# Designing a minibinder against an ABM domain-containing protein

This site on a bacterial ABM domain-containing protein is crowded with lysines and arginines, whose charged tips sit on long, flexible hydrocarbon stems. A binder has to cover that helical surface, along with a neighbouring loop and strand, while making up for the water it displaces.

Target sequence: MLSLTVNLQVKPGHLENFLDAIKTNAERSFTDEPGCHYFDVSQDIDDDHHFMFFELYDDRDAVEDHRNAPHFKQWRKAVAEHVVPGSQKSVLAHRVFHHQ

Starting minibinder, 64 residues: SNITEEEAMALIKKAIDEDNELEKLAKKLEKSGDKNVEKVKKAVKELDKIVKAIDDILLEFEMQ

The predicted pose of the binder on its target:
């Protein structure tokens, strides 16, 4: 399994629009993508414009399916509108340990 | 000079806006039975490829 960890900064005044967009992307990813097993969205307790995602996929093909999904296209537009340019950083990793 | 992440973000937003408008047109033409529906659907497919290409550029900026 592959995890995708995302960090990003939301533009001043864009929180509500951003939250609407990420809620849709996360819900559609979990419901519409058989290869997406987890999509957790966290807000930094010390910076309410800093968000972190933890996503879990079967493999690289499942990540590609996510990138090709209709809801991902609309999410990419929302990033362009609401996220500070240059602030989104992502790491794709193998899951080494987990617990149920 | 090299493309910046901000320039790629602006380009992908514009491309997705146009793609969404073409999809709306394709739906309208399909409802009316217009002979041009297949030409517009083909244009949507080509614009989807452009969106994907710009997304690949953005991915290079975002992945560690």
């Amino acid at each position: 399994m592959l995890s995708l960890t995302v960090n990003l900064q939301v533009k001043p005044g864009h929180l509500e629009n951003f939250l609407d967009a990420i809620k849709t992307n996360a819900e559609r990813s979990f419901t519409d993508e058989p290869g997406c097993h987890y999509f957790d969205v966290s807000q930094d307790i010390d910076d309410d414009h800093h968000f972190m995602f933890f996503e879990l996929y079967d493999d690289r093909d499942a990540v590609e399916d996510h990138r090709n999904a209709p809801h991902f296209k609309q999410w990419r537009k929302a990033v362009a509108e609401h996220v500070v340019p240059g602030s989104q950083k992502s790491v794709l990793a193998h899951r080494v340990f987990h617990h149920q | 000079s090299n493309i910046t992440e901000e320039e790629a973000m602006a380009l992908i937003k514009k491309a997705i806006d146009e793609d969404n408008e073409l999809e709306k047109l394709a739906k309208k033409l399909e409802k009316s039975g217009d002979k041009n529906v297949e030409k517009v659907k083909k244009a949507v497919k080509e614009l989807d490829k452009i969106v994907k290409a710009i997304d690949d550029i953005l991915l290079e900026f975002e992945m560690q």

All structures and binding outcomes here are computational predictions, not measurements.

The binder starts with its first helix lying along the target from K73 to P85. Its second helix faces target E64, R67, N68, K73 and R76, and its C-terminal end meets the target strand around S90. Each candidate carries a few replacements and is compared with the template, the best design up to that point.

## D56H and L59A

Were the binder to take on D56H and L59A, the predicted result would be weaker binding. In the template's second helix, D56 forms a salt bridge with target R67, and L59 rests against the same arginine. The histidine only grazes target E64, and the alanine hardly reaches R67. Losing both charge pairing and packing at R67 plausibly explains the decline.

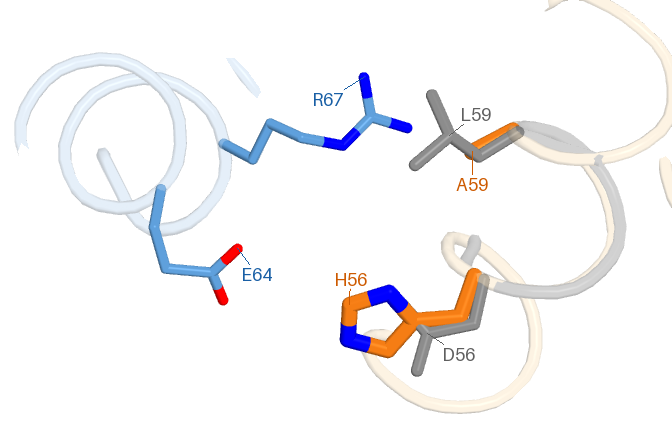
D56H and L59A beside target E64 and R67, with old side chains in gray, new ones in orange and target residues in blue. In every panel, a dashed line is a polar contact in that particular model; the text follows the consensus of the predictions, so the two can differ.

## I16D, D55W and M63L

The modelled interaction between the target and the I16D, D55W, M63L variant suffers badly. In the template, first-helix I16 lies against target K73, R76 and K77, second-helix D55 pairs with target R67 and R76, and M63 in the tail covers target L4 and S90 to L92. The candidate cannot be placed reliably, so its contacts are unknown. Putting a charge into a packing position and removing one from between arginines are both possible causes.

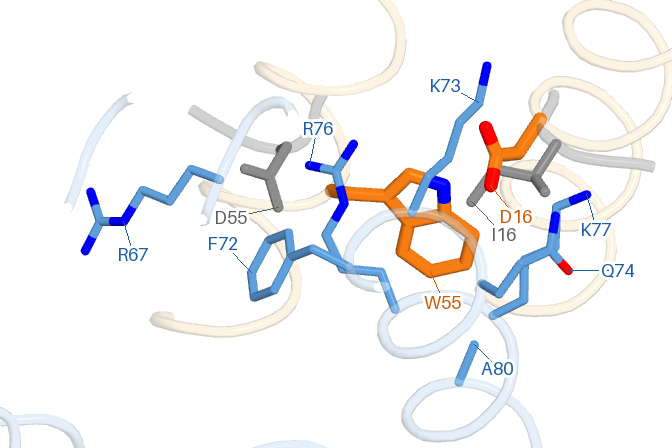
I16D and D55W with target R67, K73, R76, K77 and nearby residues.

## K13Y and D55Y

The K13Y, D55Y mutant looks like a large step backward in predicted binding. Binder K13, in the first helix, ordinarily leans on target A80 and E81. No dependable bound structure emerges for the candidate, but a neutral tyrosine at binder position 55 cannot reproduce the aspartate's salt bridges.

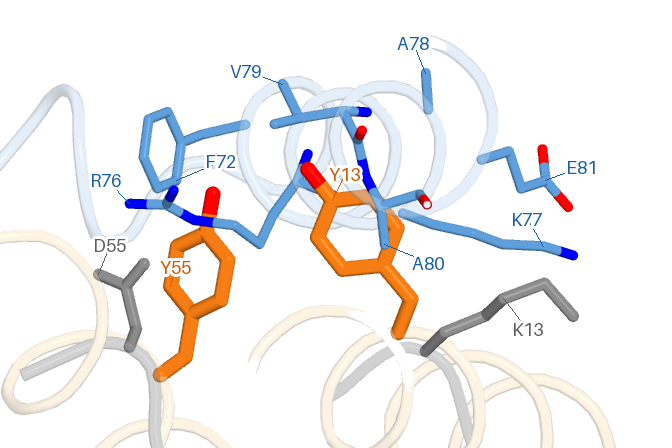
K13Y and D55Y laid onto the template's pose, near target F72, R76, K77, A80 and E81.

## I12Y, D55Q and L58E

With I12Y, D55Q and L58E, interaction with the target is expected to be strongly disfavoured. All the original residues meet target R76: binder I12 and L58 pack against it from separate helices, while D55 pairs with its charge. The candidate's placement is uncertain, so disruption of this arginine's surroundings is only an inference.

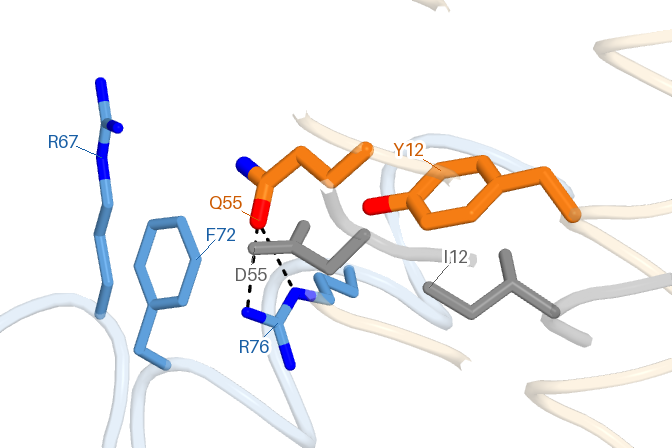
D55Q and I12Y with target R67, F72 and R76.

## E23Q and D55Q

The likely effect of E23Q and D55Q, as computed, is that binding gets much weaker. In the template, first-helix E23 forms a salt bridge with target K73, as D55 does with target R67 and R76. Both replacements keep a polar group but remove its charge. Although no trustworthy complex results, the outcome suggests that charge matters at one or both positions.

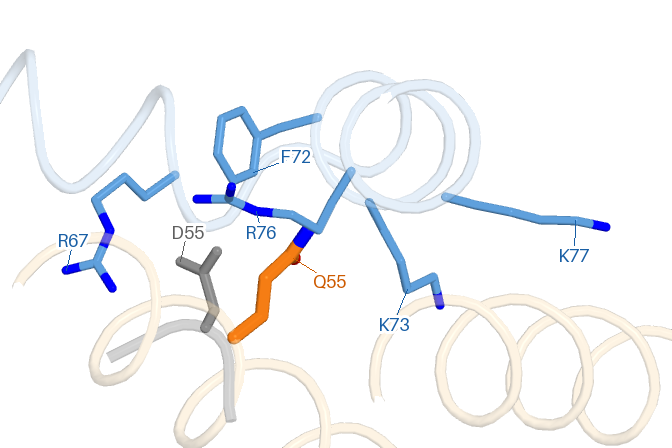
D55Q superimposed on the template's pose, with target R67, F72, K73, R76 and K77.

## E5Q and I16M

The prediction for E5Q with I16M, in summary: a major setback. Binder E5, early in the first helix, only brushes target G86, whereas I16 sits among the stems of target K73, R76 and K77. The longer methionine may fit poorly there, but without a reliable structure the cause stays open.

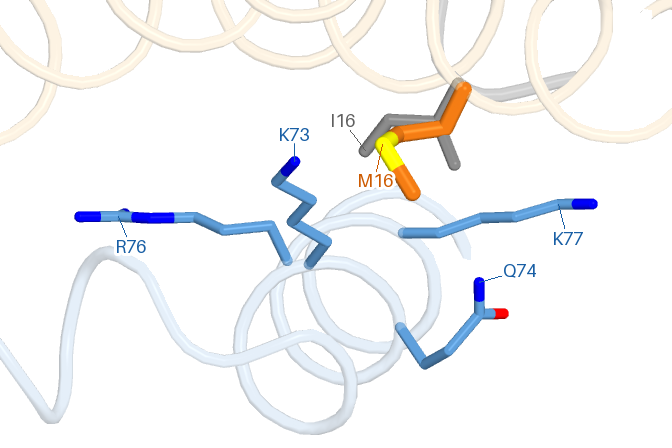
I16M among target K73, Q74, R76 and K77.

## I16V and K52R

Were the binder to adopt I16V and K52R, the result would be an improvement in predicted binding. The smaller valine stays against target K73 and K77 but lets go of R76. In the second helix, R52 keeps the lysine's salt bridge to target E64 and hydrogen bond to N68. It also packs against target R67 despite their like charges, as the flat guanidinium groups of arginines often allow.

Elsewhere, binder D17 and D55 gain packing on target K77 and F72, respectively, while binder L59 and Q64 loosen their contacts. Either replacement could account for the gain, and both enter the template.

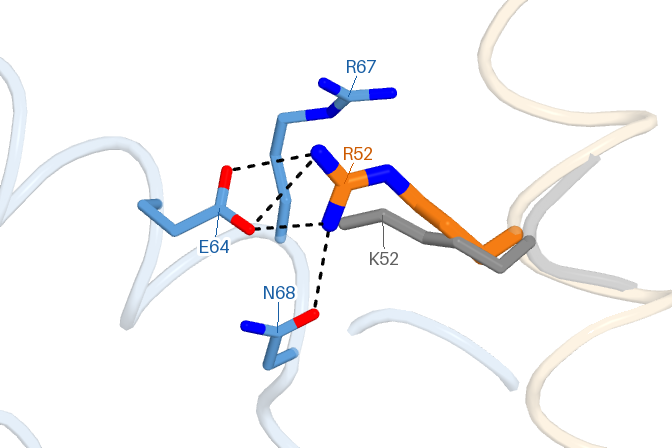
K52R beside target E64, R67 and N68.

## I12Q and E62T

The computed interaction between the target and the I12Q, E62T variant suffers greatly. Binder E62, at the end of the second helix, forms a salt bridge with target R76, lies against Q88 and shares a backbone hydrogen bond with S90. Threonine is probably too short to reach R76, and glutamine at position 12 offers that arginine a less hydrophobic neighbour. The candidate has no well-defined placement to confirm either idea.

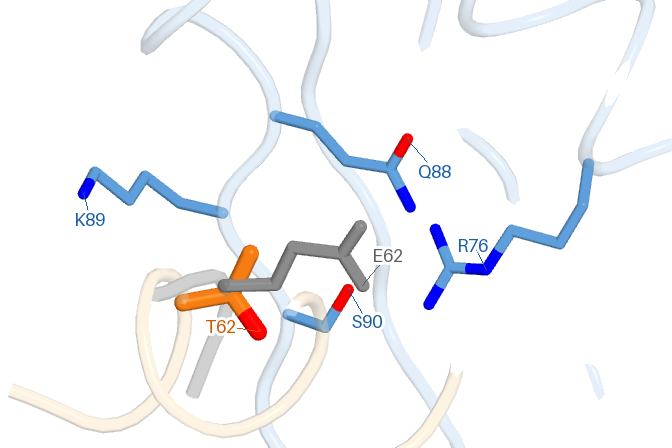
E62T overlaid on the template's pose, with target R76, Q88, K89 and S90.

## I12M, V51I and L59M

The I12M, V51I, L59M mutant looks like an improvement in modelled binding. Binder M12 maintains the packing on target R76, and second-helix I51 maintains it on target K73. Binder L59 only skims target R67 and R76 in the template, whereas M59 settles against R67. A flexible hydrophobic chain may suit the arginine's stem, though its contribution is not isolated. All three replacements are carried forward.

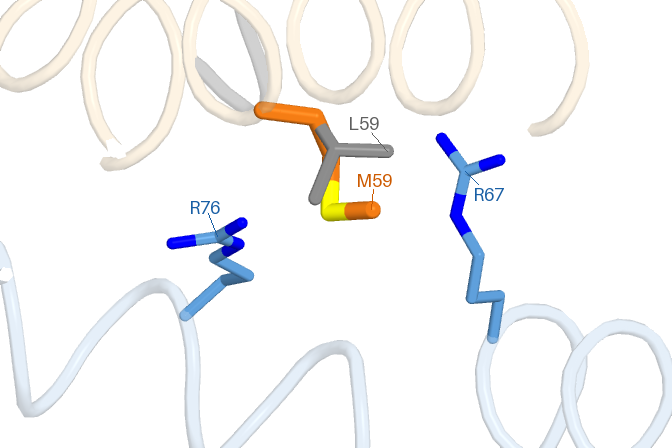
L59M with target R67 and R76.

## E5M and E62A

With E5M and E62A, interaction with the target is predicted to be heavily disfavoured. Binder M5 gains packing on target P85 and G86. Binder A62 retains the contact with target Q88 and the backbone bond to S90, but the salt bridge to R76 disappears, and binder M59 slips off target R67. These losses at the arginines appear to outweigh the added loop contact.

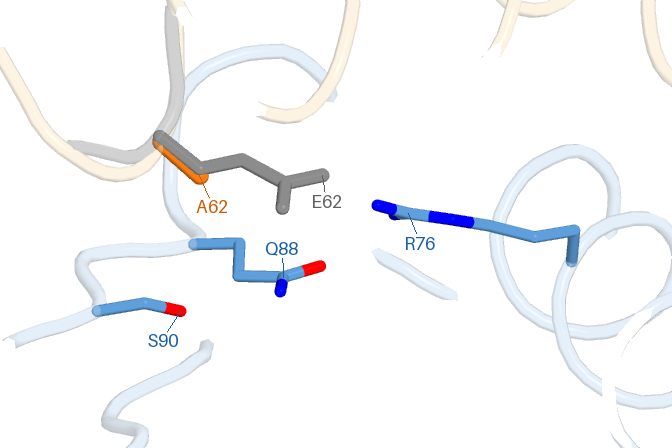
E62A with target R76, Q88 and S90.

## N20E and E62Q

The expected effect of N20E and E62Q is that binding gets neither appreciably stronger nor weaker. Binder Q62 still reaches target R76, with a hydrogen bond in place of the salt bridge. In the first helix, E20 keeps the asparagine's hydrogen bond to target Q74, packs against it and adds a salt bridge to target K77. Position 62 may not need a charge, or the new pairing may offset its loss. The template is unchanged.

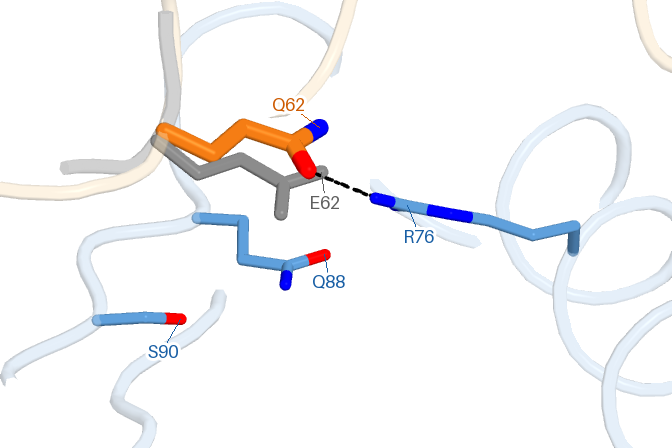
E62Q with target R76, Q88 and S90.

## E6Y, E23K and D56S

The prediction for E6Y, E23K and D56S, in short: a severe setback. Binder Y6 rests on target P85, as the glutamate does. Binder K23, however, turns a salt bridge with target K73 into a meeting of positive charges, and S56 gives up the pairing with target R67 without finding a steady partner. Binder R52 also loses hold of target E64 and R67. Poorer charge matching is the likeliest explanation.

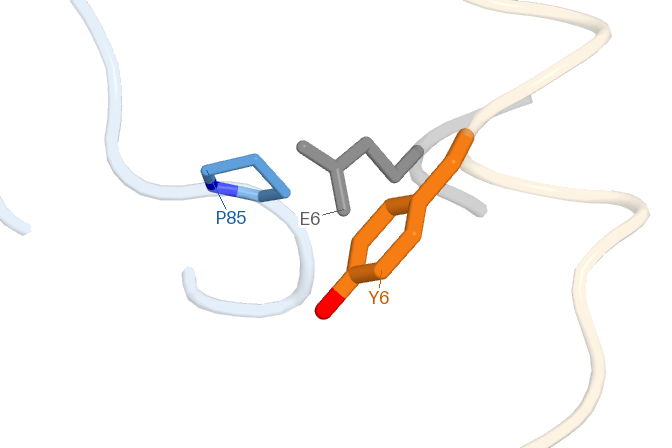
E6Y beside target P85.

## K13Y, D55V and M59Q

Were the binder to take on K13Y, D55V and M59Q, predicted binding would weaken. Binder Y13 adds target K77 to the lysine's contact with E81, and Q59 still lies against target R67. Binder V55 keeps the packing on target F72 but cannot form salt bridges with R67 and R76, and the neighbouring binder D56 loses its own bridge to R67. The added packing seems not to repay the lost charge pairing.

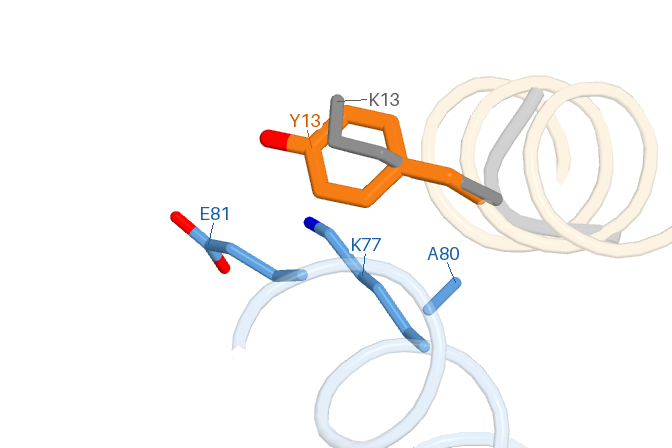
K13Y with target K77, A80 and E81.

## M9R and K13I

The modelled interaction between the target and the M9R, K13I variant benefits. Binder M9, in the first helix, offers only packing against target V79, A80 and P85. R9 still covers A80 and P85, and also hydrogen-bonds to the target backbone at V79, A80 and V83. Carbonyls exposed at the end of a helix suit arginine well, which may offset the nearby positive charge of target K11.

Binder I13 spreads over target K77, A80 and E81, where the lysine meets only E81. On target R76, binder D55 gains packing as L58 loses it. The two replacements cannot be credited separately, and both join the template.

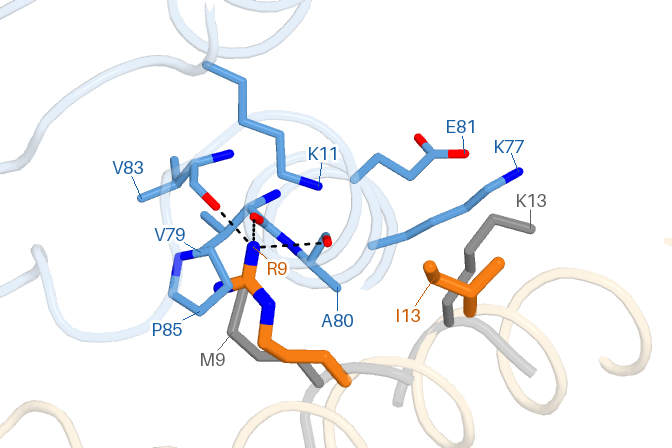
M9R and K13I with target K11, K77, V79, A80, E81, V83 and P85.

## R52Y and E62Y

The R52Y, E62Y mutant looks like a wash for predicted binding. Binder Y52 trades the salt bridge with target E64 for hydrogen bonds to E64 and R67, and lies against R67 and N68 without charge repulsion. Binder Y62 trades the salt bridge with target R76 for packing on R76 and V79, while keeping contact with Q88 and S90. The tyrosines may roughly repay what the charges provide, and the template stays as it is.

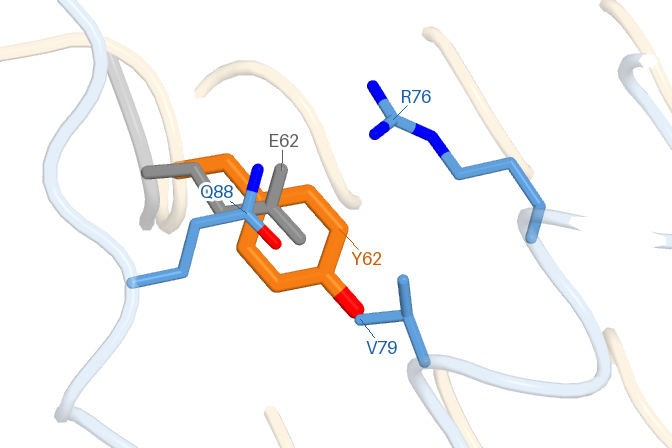
E62Y with target R76, V79 and Q88.

## R9A and D55S

With R9A and D55S, interaction with the target is computed to be sharply disfavoured. Binder A9 touches only target A80, losing the arginine's hydrogen bonds and its contact with P85. Binder S55 scarcely reaches target F72 and R76, and the salt bridges from binder positions 55 and 56 are gone. Weakening both helices' hold at once probably explains the size of the drop.

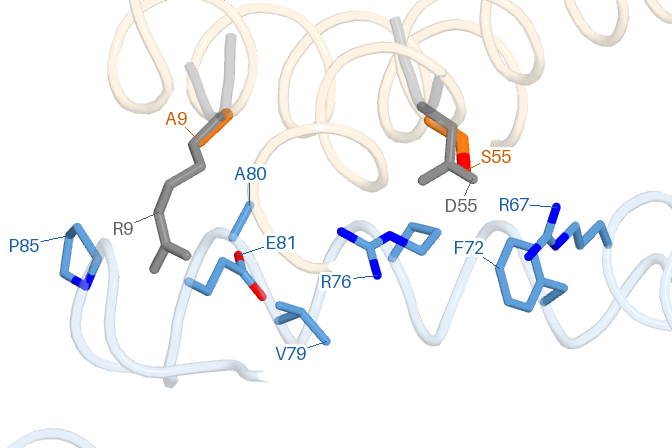
R9A and D55S with target R67, F72, R76, V79, A80, E81 and P85.

## The resulting design

The best design overall comes from the M9R, K13I candidate and carries M9R, I12M, K13I, I16V, V51I, K52R and L59M. It is predicted to bind far better than the starting minibinder, and its interface is modelled with confidence.

Final sequence: SNITEEEARALMIKAVDEDNELEKLAKKLEKSGDKNVEKVKKAVKELDKIIRAIDDILMEFEMQ

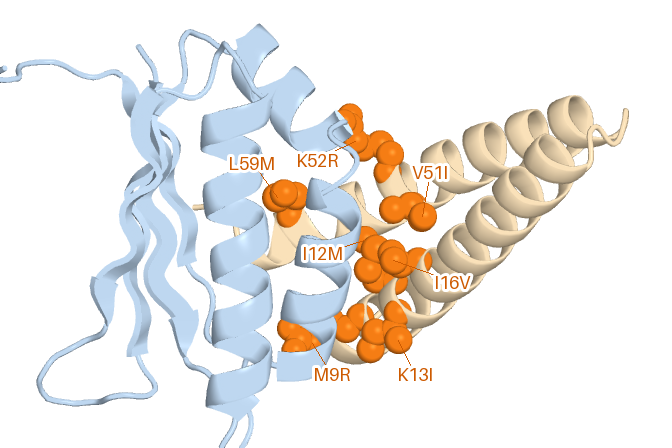
The whole final complex, with the target in pale blue, the binder in pale orange and side chains that differ from the start as orange spheres.

## What this target wants from a binder

The predictions favour acidic side chains facing the target's positive charges: binder D55 between target R67 and R76, D56 at R67, D17 at K77, and D19, E23 and D48 around K73. Every candidate that replaces binder D55, D56 or E23 fares worse, though always alongside other replacements. Binder position 62 appears to need enough length to reach target R76, since glutamate, glutamine and tyrosine are all accommodated.

Around these charges, the predictions favour hydrophobic residues against the target's lysine and arginine stems, as with binder M12, I13, V16, I51 and M59. They also favour designs with arginine where it has specific partners: binder R9 at the target backbone, and R52 at target E64 and N68, where tyrosine seems tolerable too.

The same predictions argue against neutral residues at binder positions 55 and 56, a positive charge at 23, short side chains at 9 and 62 and, more tentatively, aspartate or methionine at 16 and tyrosine or glutamine at 12.